The surface that the binder covers is a patch of helices, strands and loops near the N-terminal end of the target, a CueP family metal-binding protein from Actinomycetes, possibly just one domain of it. The binder is a 93-residue minibinder.

Target sequence: MDGVDMVDYLDRLPKADRPQTIIASVRANEVLLADAESGDEKLVDLPDDQFYLSFAPYVSQTHDCFYHSLTTCVGEIQNEDVDVQIVSSDGEVLVDETMTMYDNGFVGVWLPADIEATLTVEYDGKTGTAEIATGEQDPTCLTTLQVS

Starting binder: HHHNHHELRRERRELREEFETFKKKFEGSKEARSSKKGKLAALVFLFKMLKKLEKLIREMEENGLSKEDIRKARELERKVLEMFFKTFIKLKN

Predicted starting complex, target first:
Amino acid sequence: MDGVDMVDYLDRLPKADRPQTIIASVRANEVLLADAESGDEKLVDLPDDQFYLSFAPYVSQTHDCFYHSLTTCVGEIQNEDVDVQIVSSDGEVLVDETMTMYDNGFVGVWLPADIEATLTVEYDGKTGTAEIATGEQDPTCLTTLQVS
Amino acid sequence: HHHNHHELRRERRELREEFETFKKKFEGSKEARSSKKGKLAALVFLFKMLKKLEKLIREMEENGLSKEDIRKARELERKVLEMFFKTFIKLKN
Repeated sequence: MDGVDMVDYLDRLPKADRPQTIIASVRANEVLLADAESGDEKLVDLPDDQFYLSFAPYVSQTHDCFYHSLTTCVGEIQNEDVDVQIVSSDGEVLVDETMTMYDNGFVGVWLPADIEATLTVEYDGKTGTAEIATGEQDPTCLTTLQVS
Repeated sequence: HHHNHHELRRERRELREEFETFKKKFEGSKEARSSKKGKLAALVFLFKMLKKLEKLIREMEENGLSKEDIRKARELERKVLEMFFKTFIKLKN
């Protein structure tokens, strides 16, 4: 299981199936795995040319999040369809599809590294827009996009 | 494809016994737990268990097994996943 497969697998797990003592934090170029019981940690490499952005659009409630946790993050809109558009600063449409929000209330996409883009989400007749970036110092977690 | 509810429950029991037998053997062997080879073998075994459990859970859902039956299978899957990641974290790069 490589890092990309690990991210994809864990983020799609139903909340009830999550490992309860493992923390899996996604960064730009790696996943930090931590055993909360032993304190042991391991870094798992991610491809240099890809960036995993996980976002949780919200209607009424949100939380602070910088690095997405594959095993602990929870968003408001769960198991429902949203329309997602991501357009790069150069005008290229990177994502334009209906996505089903994961059981954890997030959805994630693999984007080219080191770009700037605009994310637009439509849900239940509501819309929201956020500026995003996929550099080494940028957050992998977006919880501040409100649809209204 | 249709499966007998008794057959699916039996498969869950067999997978649980297989996991517990392996776990006891692995935890009881300092050589297995401390070696790279022993950890890699455990990871291969545990990953195969995860695949079998995902298949079993899908079959349980398709054949209309109860929420409690499915919950028991998912609880086992979570335990296998816990051991998988704990072993993986200790594996030297």

Every structure here is computed, and every verdict on binding is inferred from those structures, with nothing measured. In each round, a script makes substitutions in the best binder so far, the parent sequence. The residues replaced are always the binder's, and the partners they touch are the target's.

## Round 1

Consider tyrosine in place of Phe47, aspartate in place of Arg78 and glutamine in place of Phe85. Phe47 rests on target Met1, Arg78 on Asp17, Arg18 and Gln20, and Phe85 on Met6, Leu10, Ile22 and Leu33. Worth it?

Result: Probably not; binding is predicted to fall sharply. The binder shifts, with Tyr47 near target Pro19, Asp78 at His63 and Gln85 against Cys65. Polar glutamine probably suits the original greasy patch poorly.

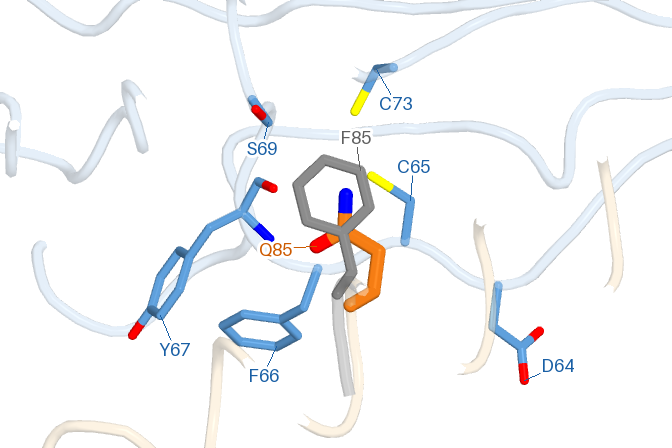
Glutamine in place of Phe85 near target Cys65, designs superimposed, with the old side chain gray, the new orange and target residues blue. The close-ups each come from a single predicted structure, whose polar contacts are dashed; the text counts only contacts that most of the models share.

## Round 2

Glu77 sits near the like charge of target Asp17, and Phe85 covers the hydrophobic patch. Is binding better with leucine in place of Glu77 and arginine in place of Phe85, or not?

Result: Not. It is predicted to be far worse, and no reliable pose emerges. Burying arginine among nonpolar side chains may outweigh any relief from repulsion.

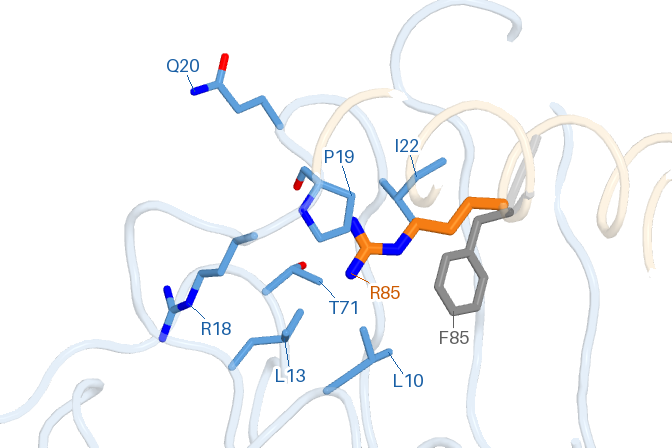
Arginine in place of Phe85, overlaid on the parent's pose near target Leu10 and Ile22.

## Round 3

Leu81 lies against target Tyr9 and Pro19, Phe85 covers the patch, and Leu91's backbone hydrogen-bonds to Lys42. What would you expect glycine in place of Leu81, isoleucine in place of Phe85 and valine in place of Leu91 to do to binding?

Result: Probably weaken it, the prediction says. Val91 keeps the backbone bond, but Gly81 only grazes target Tyr9 and Ile85 packs only against Ile22. Glycine likely leaves a gap and loosens the helix.

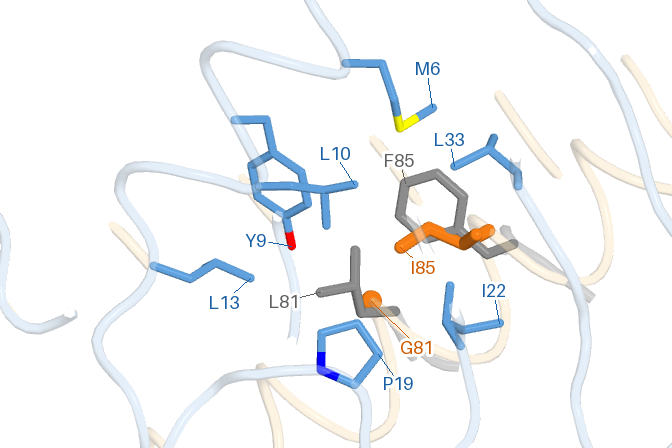
Isoleucine in place of Phe85 and glycine in place of Leu81, by target Tyr9, Pro19 and Ile22.

## Round 4

Take phenylalanine in place of Arg78, lysine in place of Glu82 and arginine in place of Lys86. Arg78 lies along target Asp17, Arg18 and Gln20; Glu82 hydrogen-bonds to Thr21 and the backbone of Gln20 and Thr21; Lys86 bonds to Thr21 and pairs with Asp35 and Glu37. A good trade?

Result: Probably not; a large loss of binding is predicted. Phe78 still packs and Arg86 keeps the salt bridges, but Lys82 turns to target Glu37. Lysine cannot accept hydrogen bonds as glutamate does, a plausible cost.

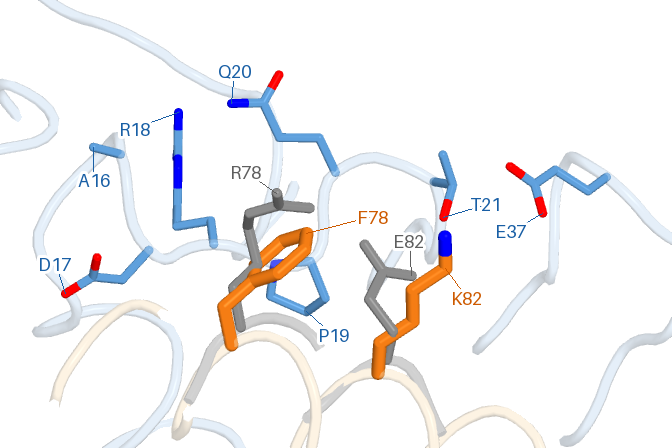
Phenylalanine in place of Arg78 and lysine in place of Glu82, by target Pro19, Thr21 and Glu37.

## Round 5

Glu82 holds the target's Gln20–Thr21 loop, Phe85 covers the patch, and Phe88 contacts Met6, Leu33, Lys42 and Val44. With phenylalanine in place of Glu82 and tyrosine in place of both Phe85 and Phe88, is binding better?

Result: No, far worse in the prediction, with no dependable pose. A ring at 82 cannot make glutamate's hydrogen bonds, though the tyrosines may contribute too.

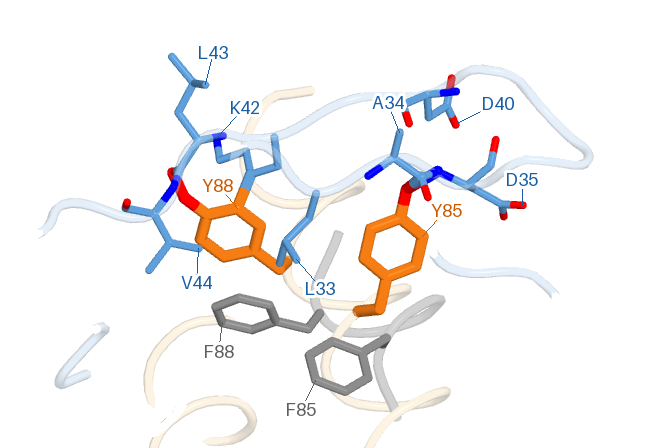
Tyrosine in place of Phe88 and Phe85, by target Leu33, Lys42 and Val44.

## Round 6

Leu50 brushes target Tyr9, Arg74 forms a salt bridge with Asp17, and Glu82 holds the loop. What should isoleucine in place of Leu50 and phenylalanine in place of both Arg74 and Glu82 do to binding?

Result: The prediction is that they weaken it. Ile50 still brushes target Tyr9, while Phe74 and Phe82 merely lean on Asp17 and Gln20. Packing seems a poor replacement for the polar bonds here.

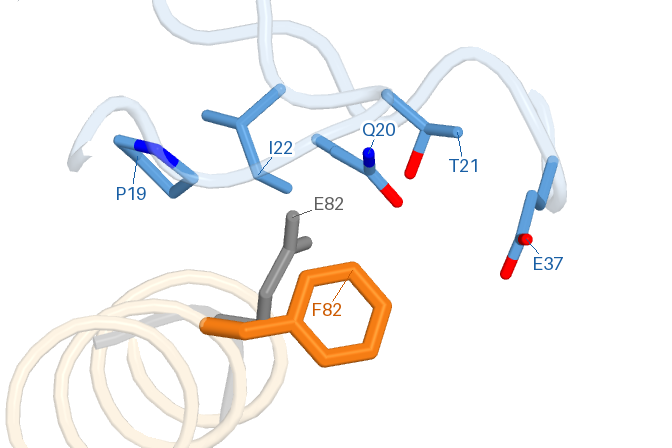
Phenylalanine in place of Glu82, by target Gln20 and Thr21.

## Round 7

Now try asparagine in place of Glu82, histidine in place of Lys86 and asparagine in place of Lys90. Glu82 holds the loop, Lys86 pairs with target Asp35 and Glu37, and Lys90 with Asp40. Worth doing?

Result: Probably not; predicted binding drops. Asn82 bonds to the backbone of target Gln20 but misses Thr21, His86 bonds to Thr21 and Asp35, and Asn90 to Asp40. Shorter reach and lost salt bridges may both count.

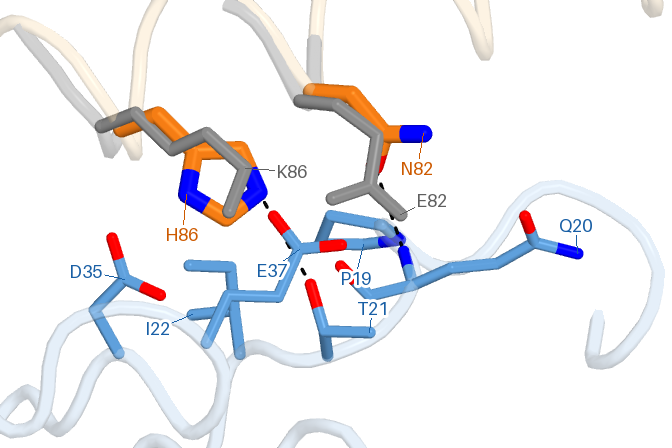
Histidine in place of Lys86 and asparagine in place of Glu82, by target Thr21 and Asp35.

## Round 8

Leu81 touches target Tyr9 and Pro19, Phe88 sits by Leu33 and Val44, and Ile89 spans Leu33 to Asp35 and Asp40 to Lys42. Does binding improve with tryptophan in place of both Leu81 and Phe88, and lysine in place of Ile89?

Result: No. It is predicted to be much worse, and the model finds no convincing pose. Bulky rings and a buried charge may overwhelm a close fit.

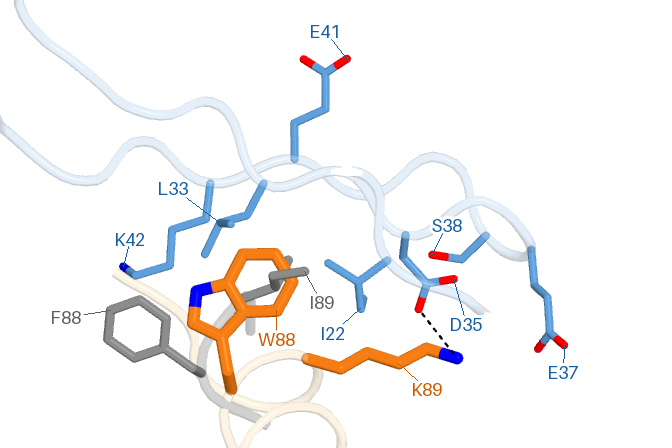
Lysine in place of Ile89 and tryptophan in place of Phe88, by target Leu33 and Lys42.

## Round 9

Arg78 lies along target Asp17, Glu82 holds the loop, and Phe88 covers Leu33 and Val44. What do you expect from aspartate in place of both Arg78 and Phe88, with methionine in place of Glu82?

Result: Much weaker predicted binding, again without a trustworthy pose. The aspartates would probably face a like charge and a nonpolar surface, and methionine cannot replace the loop bonds.

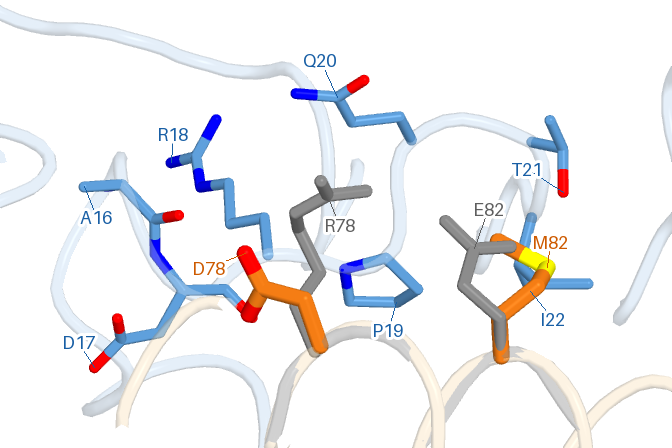
Aspartate in place of Arg78 and methionine in place of Glu82, overlaid on the parent's pose near target Asp17 and Gln20.

## Round 10

Suppose we put tyrosine in place of both Arg78 and Leu91, and histidine in place of Phe85. The old residues meet the target's Asp17 region, Lys42 and the hydrophobic patch, respectively. Worth it?

Result: Probably not; binding is predicted to fall. The binder relocates, setting Tyr78 against target Gln61, Thr62 and His63, while His85 and Tyr91 only skim the surface. Histidine may be too polar for the original patch.

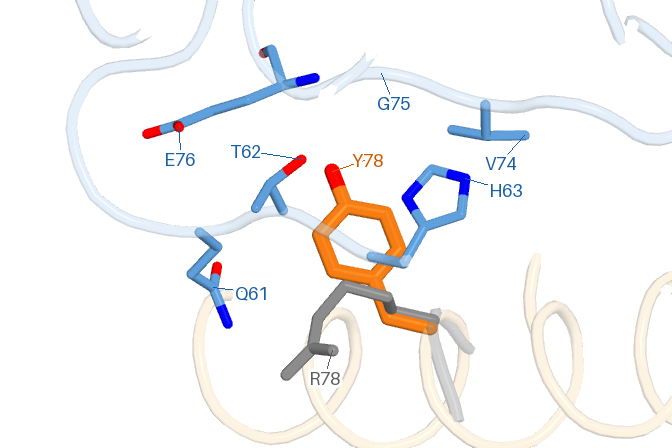
Tyrosine in place of Arg78 near target Gln61, Thr62 and His63, designs superimposed.

## Round 11

Phe88 contacts target Met6, Leu33, Lys42 and Val44, and Lys90 pairs with Asp40. Is binding better with tyrosine in place of Phe88 and alanine in place of Lys90, or not?

Result: Not better; the prediction is about unchanged, so the parent sequence stays. Tyr88 loses target Met6, keeps the rest and adds a backbone hydrogen bond to Lys42. Ala90 gives up the salt bridge, which therefore looks dispensable.

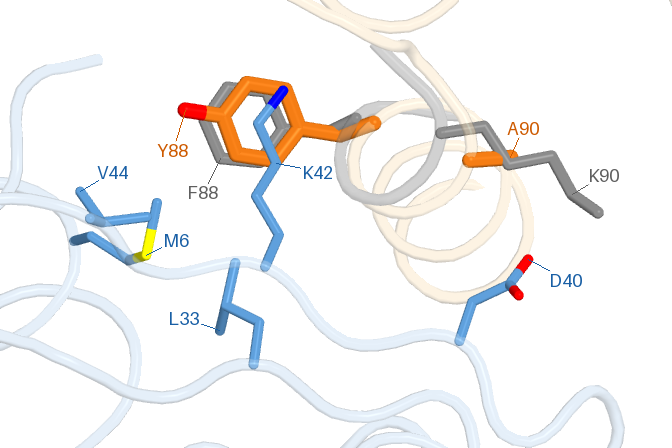
Tyrosine in place of Phe88 and alanine in place of Lys90, by target Leu33, Asp40 and Lys42.

## Round 12

Lys86 engages target Thr21, Asp35 and Glu37, Leu91's backbone bonds to Lys42, and Asn93 brushes Lys42. How would asparagine in place of Lys86, tryptophan in place of Leu91 and lysine in place of Asn93 affect binding?

Result: They probably weaken it greatly, going by the model. Trp91 keeps the backbone bond, Lys93 finds no lasting partner, and short, neutral Asn86 hardly reaches the target. Its lost salt bridges are a likely cause.

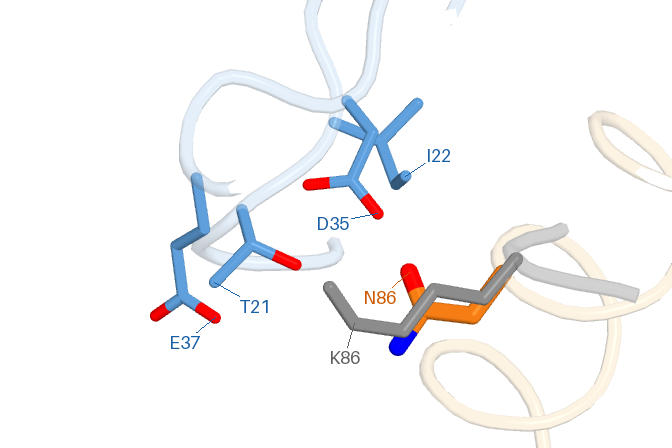
Asparagine in place of Lys86, by target Thr21, Asp35 and Glu37.

## Round 13

Consider threonine in place of Arg78, tyrosine in place of Phe85 and methionine in place of Leu91. The old residues touch target Asp17, Arg18 and Gln20, the hydrophobic patch, and Lys42, respectively. Worthwhile?

Result: Probably not; a loss of binding is predicted. Tyr85 and Met91 preserve the old contacts, while Thr78 holds only target Asp17. Reduced reach at 78, or burying tyrosine's hydroxyl, could be responsible.

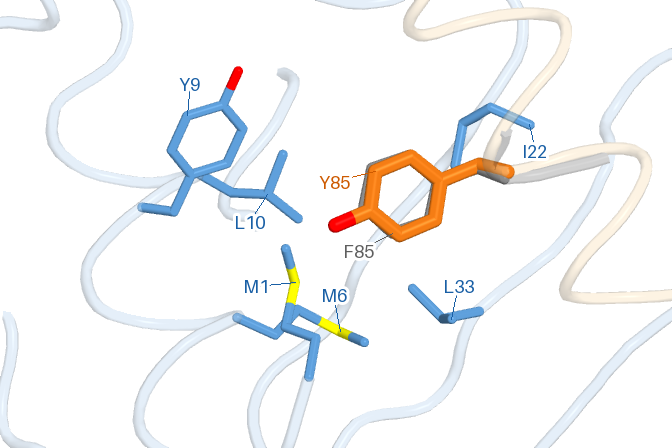
Tyrosine in place of Phe85, by target Met6, Leu10, Ile22 and Leu33.

## Round 14

Glu54 grazes target Tyr9, Arg74 pairs with Asp17, and Phe85 covers the patch. Is binding better with aspartate in place of Glu54, histidine in place of Arg74 and leucine in place of Phe85?

Result: Better, yes, by prediction, and this becomes the parent sequence. Asp54 still grazes target Tyr9, His74 hydrogen-bonds to Asp17 and touches Ala16, and Leu85 settles against Pro19 and Ile22. Leucine may fit more comfortably while remaining nonpolar, but no substitution can be credited alone.

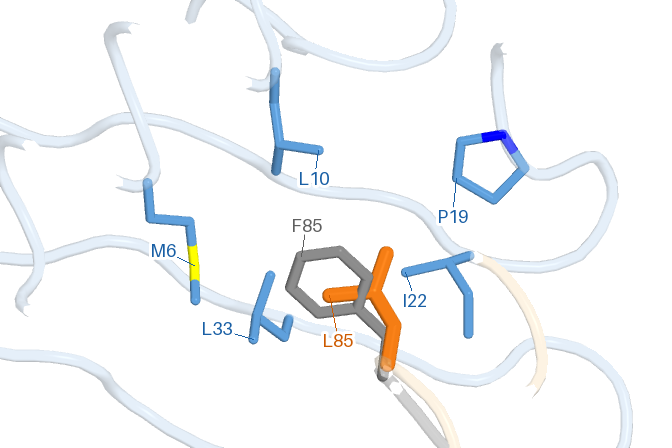
Leucine in place of Phe85, by target Pro19 and Ile22.

## Round 15

Leu50 brushes target Tyr9, Leu81 rests on Tyr9 and Pro19, and Lys90 pairs with Asp40. What, if anything, would phenylalanine in place of Leu50, valine in place of Leu81 and arginine in place of Lys90 do to binding?

Result: Probably nothing; predicted binding holds about level and the parent sequence stays. Phe50 and Val81 pack against target Met1 and Tyr9, and Arg90 pairs with Asp35 and Glu37, but His74 loses its contacts. Gains and losses may cancel.

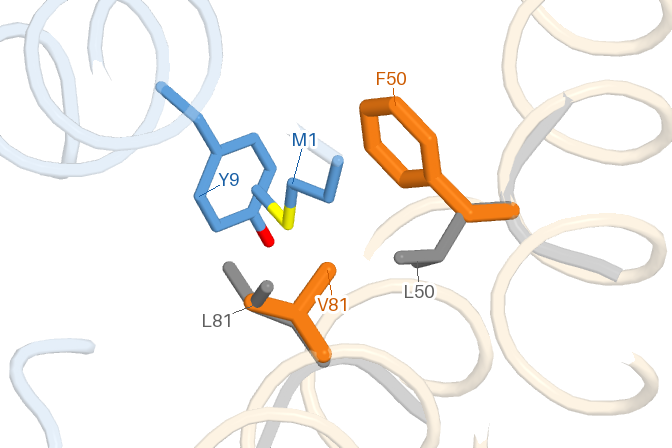
Valine in place of Leu81 and phenylalanine in place of Leu50, by target Met1 and Tyr9, designs superimposed.

## Round 16

Take lysine in place of Glu31 and arginine in place of Glu77. Glu31 has no stable partner on the target, and Glu77 sits near Asp17. Worth it?

Result: Probably, yes. A gain in binding is predicted, and both substitutions join the parent sequence. Arg77 forms a salt bridge with target Asp17, and binder Asp54 now hydrogen-bonds to Tyr9. Turning repulsion into attraction is the likely reason, though Lys31, still without a partner, could help indirectly.

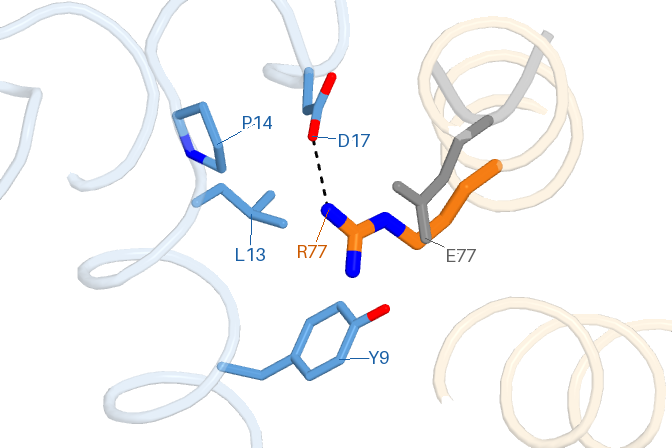
Arginine in place of Glu77, by target Tyr9 and Asp17.

## Round 17

Arg77 pairs with target Asp17, Leu85 rests on Pro19 and Ile22, and Ile89 reaches from Ile22 across the strands to Lys42. Is binding better with phenylalanine in place of Arg77, alanine in place of Leu85 and valine in place of Ile89?

Result: No, it is predicted to be worse. Phe77 touches target Leu13 and Asp17 without a salt bridge, Ala85 loses Pro19, and Val89 loses Ile22, Asp35 and Lys42. Lost charge and thinner packing probably add up.

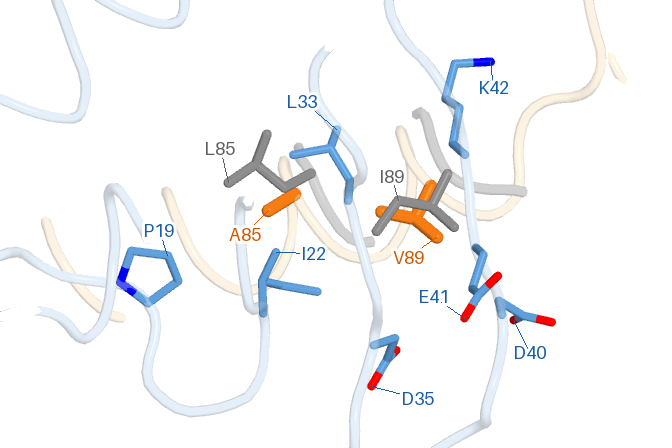
Valine in place of Ile89 and alanine in place of Leu85, by target Ile22 and Leu33.

## Round 18

Arg78 lies along the target loop, hydrogen-bonding to Gln20; Leu81 contacts Tyr9, Leu10 and Pro19; Leu91's backbone bonds to Lys42. What would you expect from tyrosine in place of Arg78, asparagine in place of Leu81 and valine in place of Leu91?

Result: Probably far weaker binding, as modelled. Val91 keeps its bond, but Tyr78 packs without bonding to target Gln20, and Asn81 makes only glancing contact. A polar amide likely suits that nonpolar spot badly.

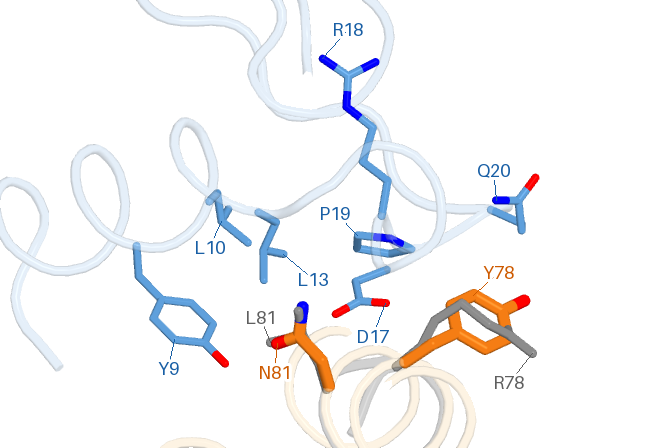
Tyrosine in place of Arg78 and asparagine in place of Leu81, by target Tyr9, Pro19 and Gln20.

## What this target wants

The best design comes from round 16, carrying Lys31, Asp54, His74, Arg77 and Leu85. It is predicted to bind far better than the start, with a confidently modelled interface.

Final binder: HHHNHHELRRERRELREEFETFKKKFEGSKKARSSKKGKLAALVFLFKMLKKLDKLIREMEENGLSKEDIRKAHELRRKVLEMFLKTFIKLKN

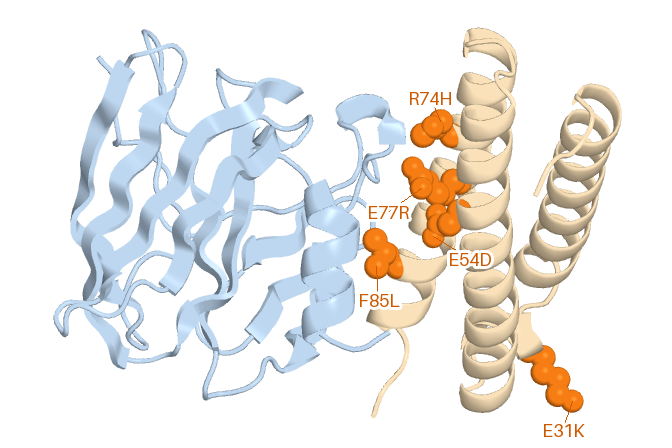
The final complex, target pale blue and binder pale orange, with side chains that differ from the start as orange spheres.

The binder's fourth helix carries the interface. Because substitutions came in groups, each preference is an inference. The predictions favor a nonpolar center: leucine at binder positions 81 and 85, facing target Tyr9, Leu10, Pro19 and Ile22, with phenylalanine or tyrosine at 88 and isoleucine at 89 over Leu33.

Around that center, they favor His74 and Arg77 toward target Asp17, Arg78 along the loop, Glu82 bonding to Gln20 and Thr21, and Lys86 toward Asp35 and Glu37. Position 90 looks tolerant, and position 91 bonds through its backbone.

The predictions disfavor charged, strongly polar, tiny or oversized side chains in the center, acids facing target Asp17, and every replacement tried for binder Arg78, Glu82 and Lys86.